Interviewer: The starting design is a nanobody against the tellurite resistance protein TerB from Rhodocyclales.

The target sequence is: MRSYPTNSPAAIARLIAMAMLADGRLDNREIDWINHHDTAAMVGVDRETLIQVLLDCCRDVITEAEQERVFLLEEARLARLADDITDRALQKVALSAMLIIAKADGTVSEGEEPLLRYLMQRWGLTLDDLAAA

The nanobody sequence is: DVQLVESGGGLVQAGGSLRLSCAASGFTFGDAYMYWGRQAPGKGREWVSGIFQSLGAAAYASSVKGRFTISRDNAKNTLYLQMNNLKPEDTALYYCARFNEDGRYVARVYWGQGTQVTVSS

Co-folded model of the target and the binder:
């Protein structure tokens, strides 16, 4: 995976992109949700940056895959995604943004739940911590 | 069954143009992330360009940016690569590919057989 500056908007956008990829239903509703919401303001990332990071994320996954199958939620990948965001306030904003995007399609998908659970555990955050913020 | 069939390759002089086509079947074309890759003799596979239809958004490798244009025609289930100002280093087997989720937490990549592009000096 490429390197982004720690706590940057691009590092946060990559978490969102991986959640979309792990869902396995990269459909127009999730992408259109980015186009129509202030999620960028919440994470400090404009729409164009989110779209570019999503494209780059797909490229990176494909470039790392030398075989027909790629495991999207392997430990090393998840650790790198989590470690790029060290600021507590940004961790809360990122999780909140991911939950808002997941709800836009009517349910939190089974693909998104393990990523959210991993991040909350690694960052030491609970749903109560997000509501208190 | 997923099928990807590339065409439009050939021999062209440096500075010339070619348009590659990839006819796709066996999947919902508009929902897939699709891309072009290439493999030069004695080298590994190189990602060239990818596209998301619904965003009208495309990305390019730095080596082809400004010269190549990816596009798709969903009515024809066809992906295109317009290649302008071709250089000898563009000589490769060009293939289209799709990336889609195969199961929970797993993505699958499907490749076509490829079409040869040869650029002479």
């Amino acid at each position: 995976m490429r390197s982004y500056p720690t706590n940057s908007p691009a590092a946060i956008a990559r978490l969102i992109a991986m959640a979309m990829l792990a869902d396995g239903r990269l459909d127009n509703r999730e992408i259109d949700w980015i186009n129509h919401h202030d999620t960028a303001a919440m994470v400090g990332v404009d729409r164009e940056t989110l779209i570019q990071v999503l494209l780059d994320c797909c490229r990176d996954v494909i470039t790392e895959a030398e075989q027909e199958r790629v495991f999207l939620l392997e430990e090393a990948r998840l650790a790198r995604l989590a470690d790029d965001i060290t600021d507590r306030a940004l961790q809360k904003v990122a999780l909140s943004a991911m939950l808002i995007i997941a709800k836009a399609d009517g349910t939190v998908s089974e693909g998104e739940e393990p990523l959210l659970r991993y991040l909350m555990q690694r960052w030491g955050l609970t749903l109560d911590d997000l509501a208190a913020a | 069954d997923v099928q990807l069939v590339e065409s439009g390759g050939g021999l062209v002089q440096a500075g010339g143009s070619l348009r590659l086509s990839c006819a796709a079947s066996g999947f919902t074309f508009g929902d897939a992330y699709m891309y072009w890759g290439r493999q030069a003799p004695g080298k590994g596979r190189e990602w060239v360009s990818g596209i998301f239809q619904s965003l009208g958004a495309a990305a390019y490798a730095s080596s082809v940016k400004g010269r190549f244009t990816i596009s798709r025609d969903n009515a024809k289930n066809t992906l295109y690569l317009q290649m302008n100002n071709l250089k000898p280093e563009d000589t490769a087997l060009y293939y289209c590919a799709r990336f889609n989720e195969d199961g929970r937490y797993v993505a699958r990549v499907y490749w076509g057989q490829g079409t040869q592009v040869t650029v002479s000096s």

How does it sit?

Designer: All structures and changes in binding here are computed, not measured. With each chain numbered sequentially, binder Y33, Y35, F52 and F99 cover a largely hydrophobic target helix bearing L55, C58, V61 and I62. CDR3 also runs along a target loop, hydrogen bonding backbone to backbone with its E68, V70 and L72. This design is the incumbent until another outperforms it.

Interviewer: What do L55S in CDR2 and F99Y in CDR3 do?

Designer: Predicted binding is reduced. Binder L55 rests against target I31 and I51, whereas serine only grazes I31. Y99 keeps target I62 but trades V61 for L21 and L26. Both mutations add polarity among hydrophobic residues, which may be the cost.

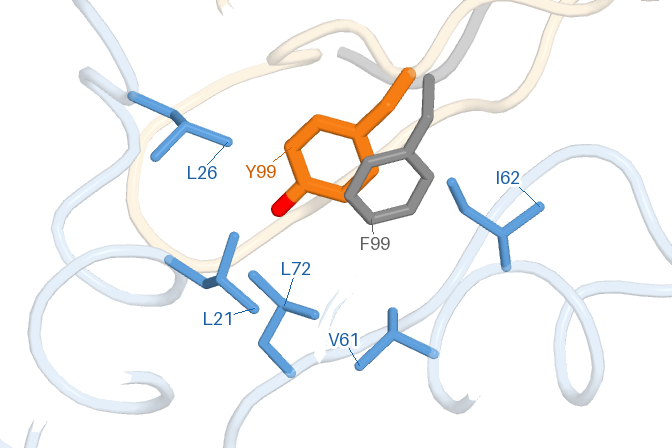
F99Y, with the old side chain gray, the new one orange, and target L21, L26, V61 and I62 blue. Each close-up shows one of several predicted models, with close polar atoms joined by dashes; some don't hold up in repeat predictions, and the text doesn't count them.

Interviewer: And Y33E in CDR1 with V109I in CDR3?

Designer: That design underperforms badly in silico. Originally, Y33 covers target C58 and I62, and V109 bonds to the backbone of target E68. The mutant cannot be placed reliably, so its contacts are unknown. A charge facing the hydrophobic helix is a plausible problem.

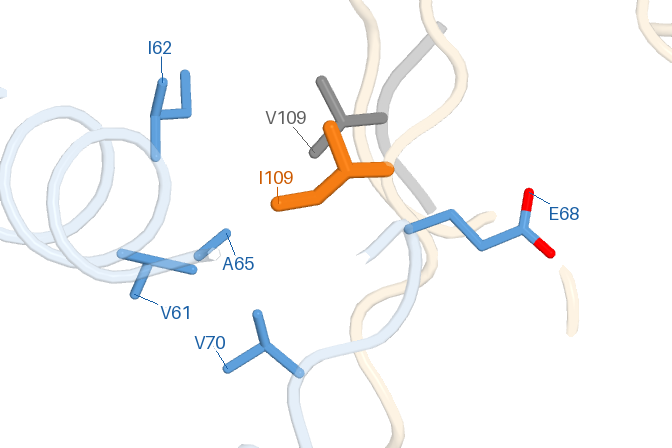
V109I beside target I62, A65, E68 and V70.

Interviewer: What about A57I in CDR2 and V106D in CDR3?

Designer: Predicted binding falls sharply. In the incumbent, A57 skims target I51 and L55, while V106 lies against target R69 and F71. No dependable structure emerges for the mutant. Isoleucine might crowd the helix, or aspartate might suit the aromatic neighbor poorly.

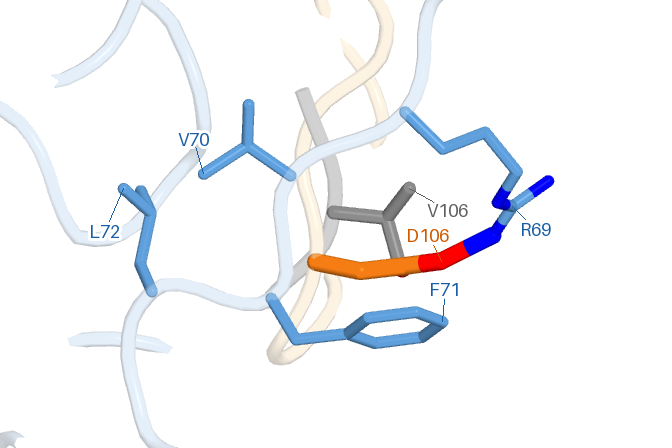
V106D beside target R69, V70, F71 and L72.

Interviewer: How does Y33A fare with R108T in CDR3?

Designer: It underperforms in silico, and its placement is uncertain. Threonine removes a positive charge near target R69, which should ease repulsion, but alanine removes the ring covering target C58 and I62. Losing that ring may outweigh any relief.

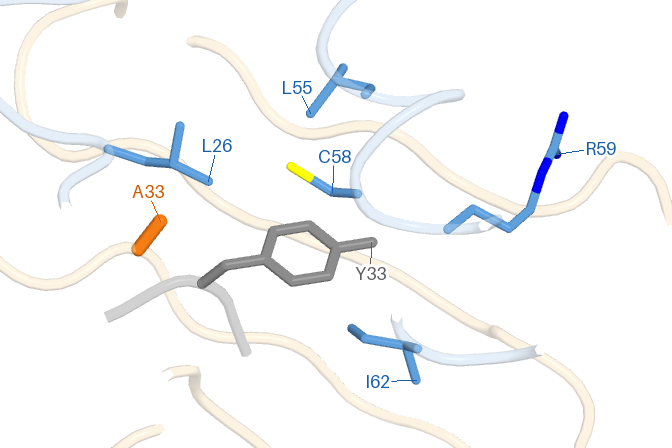
Y33A beside target L55, C58, R59 and I62.

Interviewer: What happens with F99L and Y105G, both in CDR3?

Designer: Predicted binding is improved, and this becomes the incumbent. L99 keeps target V61 and I62 and adds L26 and C58. G105 gives up tyrosine's contacts with target L73, E110, G111 and P114, but retains the backbone bond to L72.

The nanobody also shifts. Its G103 gains a backbone bond to target G111, and its R108 moves away from target R69, while the D102 salt bridge to target R69 and the V109 bond to target E68 disappear. Flexible leucine may let it settle better, though the two mutations are not separated here.

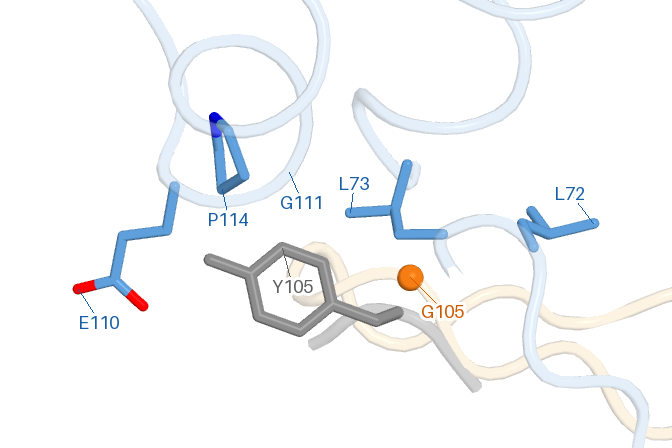
Y105G beside target L72, L73, E110, G111 and P114.

Interviewer: From there, what about S54R in CDR2 and R104I in CDR3?

Designer: The pair reduces predicted binding. S54 hydrogen bonds with target D27 and N35, and arginine replaces that with a salt bridge to target D32. I104 still touches target E110 but cannot pair with its charge, and binder R108 again approaches target R69. The new salt bridge apparently fails to repay these costs.

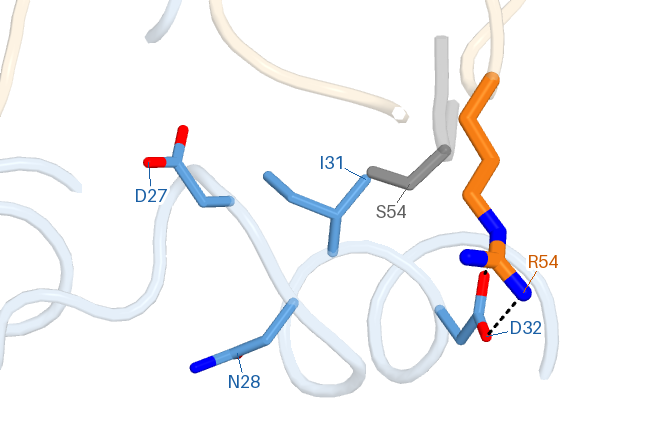
S54R beside target D27, N28, I31 and D32.

Interviewer: And D31E in CDR1 with G103P in CDR3?

Designer: This design underperforms in silico. D31 makes backbone bonds with target L26 and D27, but E31 scarcely reaches L26. P103 preserves the bond to target G111, although binder R104 loses its salt bridge to target E110 and binder F52 leaves target I31. The longer acid or the rigid proline could be displacing the loops.

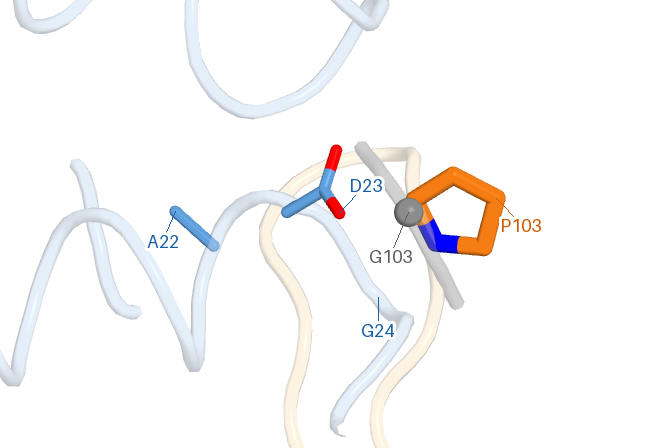
G103P beside target A22, D23 and G24.

Interviewer: What comes of F52W and Q53H, neighbors in CDR2?

Designer: Predicted binding is reduced. Tryptophan gains target L21 but loses D27 and I31, and H53 lacks the backbone bond that Q53 makes to target D27. Binder L99 and V109 both come off target I62, suggesting that the larger ring may pry the nanobody from the helix.

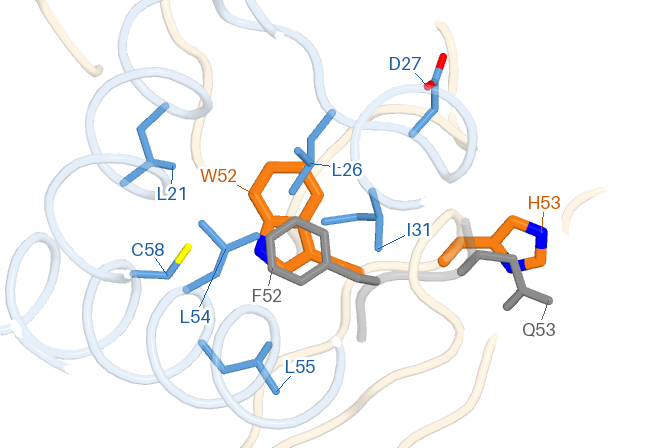
F52W and Q53H beside target L21, L26, D27, I31, L55 and C58.

Interviewer: What does E101N in CDR3 do alone?

Designer: It leaves predicted binding essentially unchanged, so the incumbent stays. E101 lies against target L21, A22, G24, L26 and L72 and hydrogen bonds to the G24 backbone. Asparagine touches G24 and bonds to the L21 backbone instead. The negative charge seems dispensable.

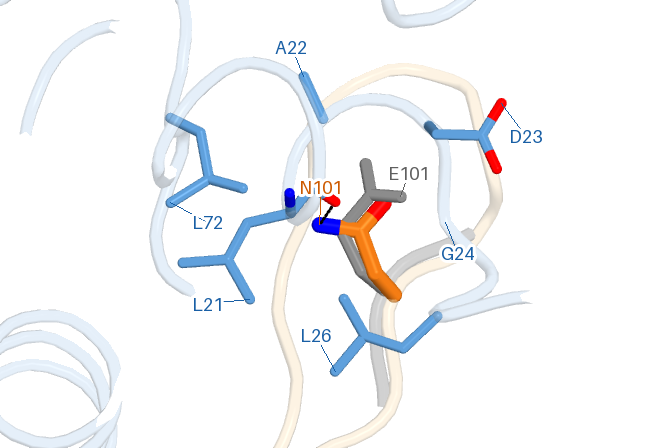
E101N beside target L21, A22, G24, L26 and L72.

Interviewer: And F52I alone?

Designer: It outperforms the incumbent in silico and is carried forward. Isoleucine keeps target L26, L54 and L55 while letting go of D27, I31 and C58, and binder S54 gains a hydrogen bond to the target L26 backbone. A compact, branched side chain probably fits among these leucines better than a ring, even though it touches less.

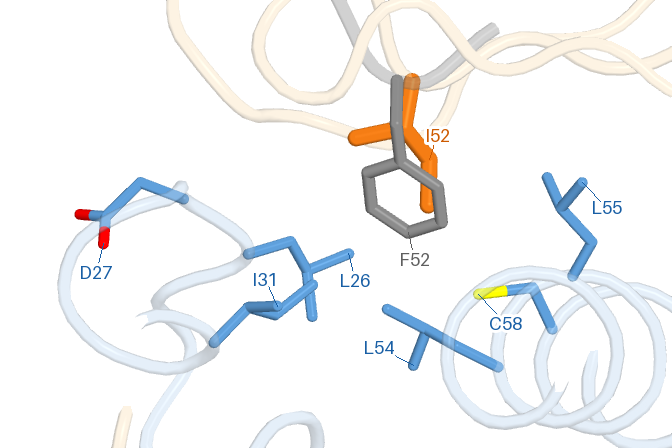
F52I beside target L26, I31, L54, L55 and C58.

Interviewer: What about adding A58T in CDR2 and E101V?

Designer: Predicted binding improves, making this the incumbent. Binder position 58 only brushes target L55 either way. In the previous incumbent, E101 touches target L21 and G24; valine adds A22 and L72. Meanwhile, binder R104 loses its salt bridge to target E110, and binder V106 leaves target F71. A nonpolar side chain in a nonpolar patch is the likelier explanation, but threonine may contribute.

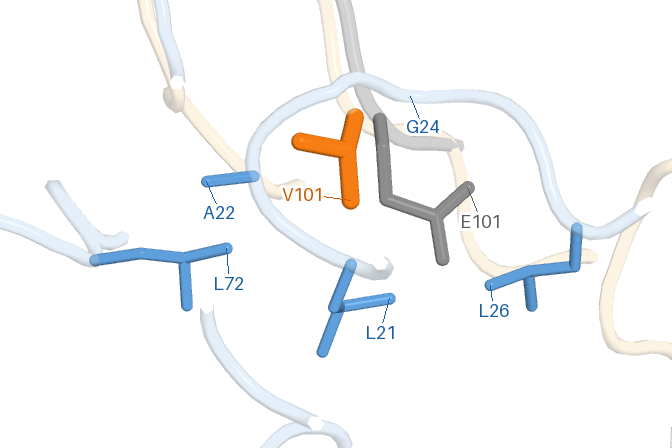
E101V beside target L21, A22, G24 and L72.

Interviewer: How does D31G compare?

Designer: It comes out about level in silico and is not kept. D31 now only skims target G24, R25 and L26, and glycine grazes L26, so there seems little to lose.

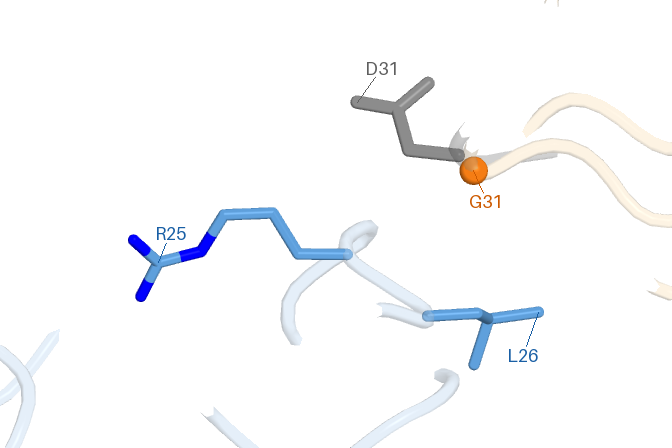
D31G beside target R25 and L26.

Interviewer: And D31I together with R108Q?

Designer: Predicted binding is about the same, and the incumbent stands. I31 finds no lasting contact. Q108 still lies against target R69 and replaces the like-charge pairing with a hydrogen bond. That looks favorable, so the contacts do not explain the lack of gain.

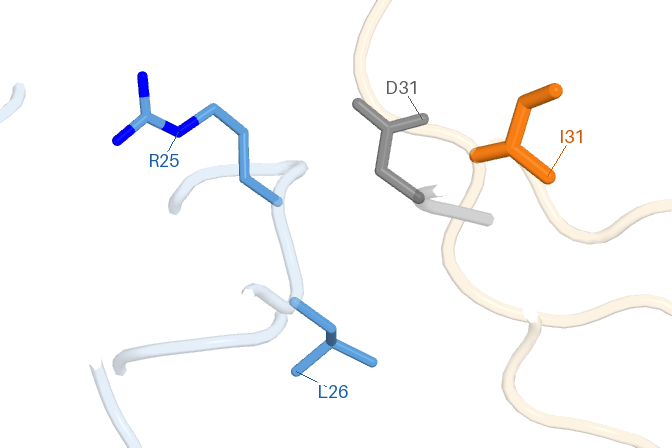
D31I beside target R25 and L26.

Interviewer: What does G105Y, putting the tyrosine back, do?

Designer: There is no clear change in predicted binding, so glycine stays. Tyrosine reaches target A22, F71, L73 and P114, while binder V101 loses target G24. Both versions make the backbone bond to target L72, which may be what matters. This also hints that F99L drives the earlier paired gain, although the surrounding sequence now differs.

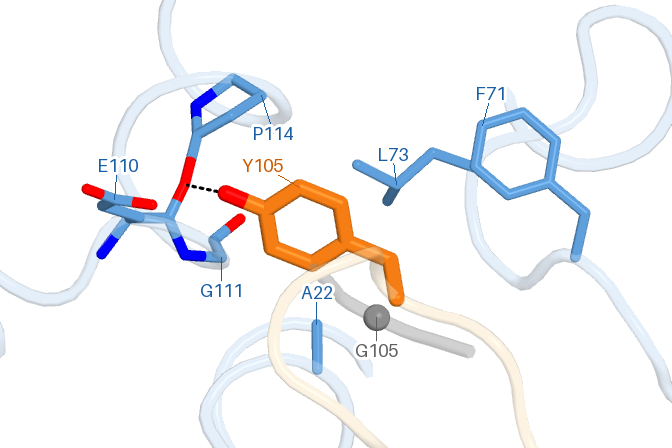
G105Y beside target A22, F71, L73 and P114.

Interviewer: What about A57F in CDR2 with A107I in CDR3?

Designer: The design underperforms by a wide margin in silico. A57 sits on target L55, whereas phenylalanine reaches target R47 and I51 instead. I107 keeps the backbone bond to target V70 and adds packing against V61 and V70. However, binder W47 loses target I62, and binder V101 loses target L21 and A22. Extra bulk at either site may wedge those contacts apart.

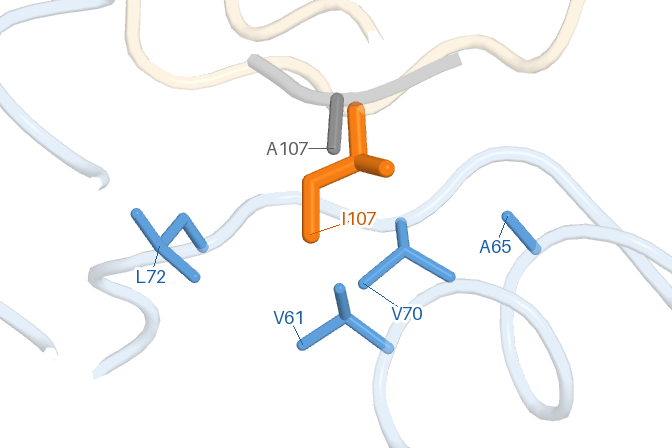
A107I beside target V61, A65, V70 and L72.

Interviewer: Which design ranks highest overall?

Designer: The one carrying F52I, A58T, F99L, E101V and Y105G. It far outperforms the start in silico, and its interface is modelled with confidence.

Its sequence is: DVQLVESGGGLVQAGGSLRLSCAASGFTFGDAYMYWGRQAPGKGREWVSGIIQSLGATAYASSVKGRFTISRDNAKNTLYLQMNNLKPEDTALYYCARLNVDGRGVARVYWGQGTQVTVSS

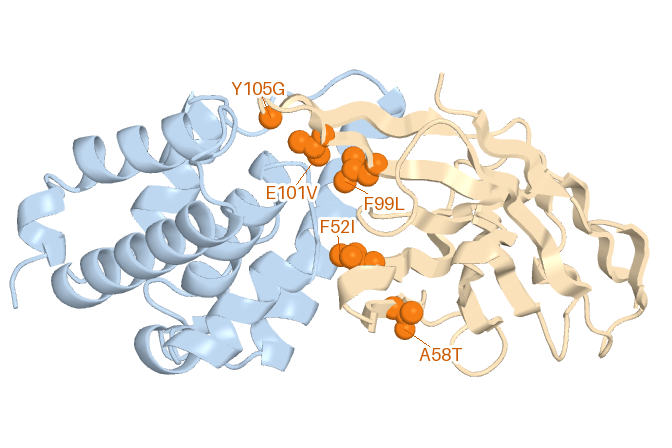
The whole complex, with the target pale blue, the binder pale orange, and side chains that differ from the start as orange spheres.

Interviewer: So what does this target want from a binder?

Designer: The predictions favor moderately sized aliphatic side chains at the center: binder I52 against target L26, L54 and L55, binder L99 against target C58, V61 and I62, and binder V101 against target L21, A22 and L72. Of these, only I52 is supported by a single mutation. Around them, the binder's aromatic Y33, Y35 and W47 cover target I62, and its small, polar S54 bonds to the target L26 backbone.

Binder positions 105 and 107 hold target L72 and V70 through the backbone. Glycine or tyrosine serves at 105, and the predictions tolerate glycine at 31, or isoleucine there with glutamine at 108.

They disfavor designs that remove the binder's Y33 ring, enlarge its positions 52, 54, 57 or 107, or add polarity at its positions 55, 99 or 106, although these warnings all come from paired mutations. Overall, they favor a close hydrophobic fit with the CDR3 backbone pairing intact over added bulk.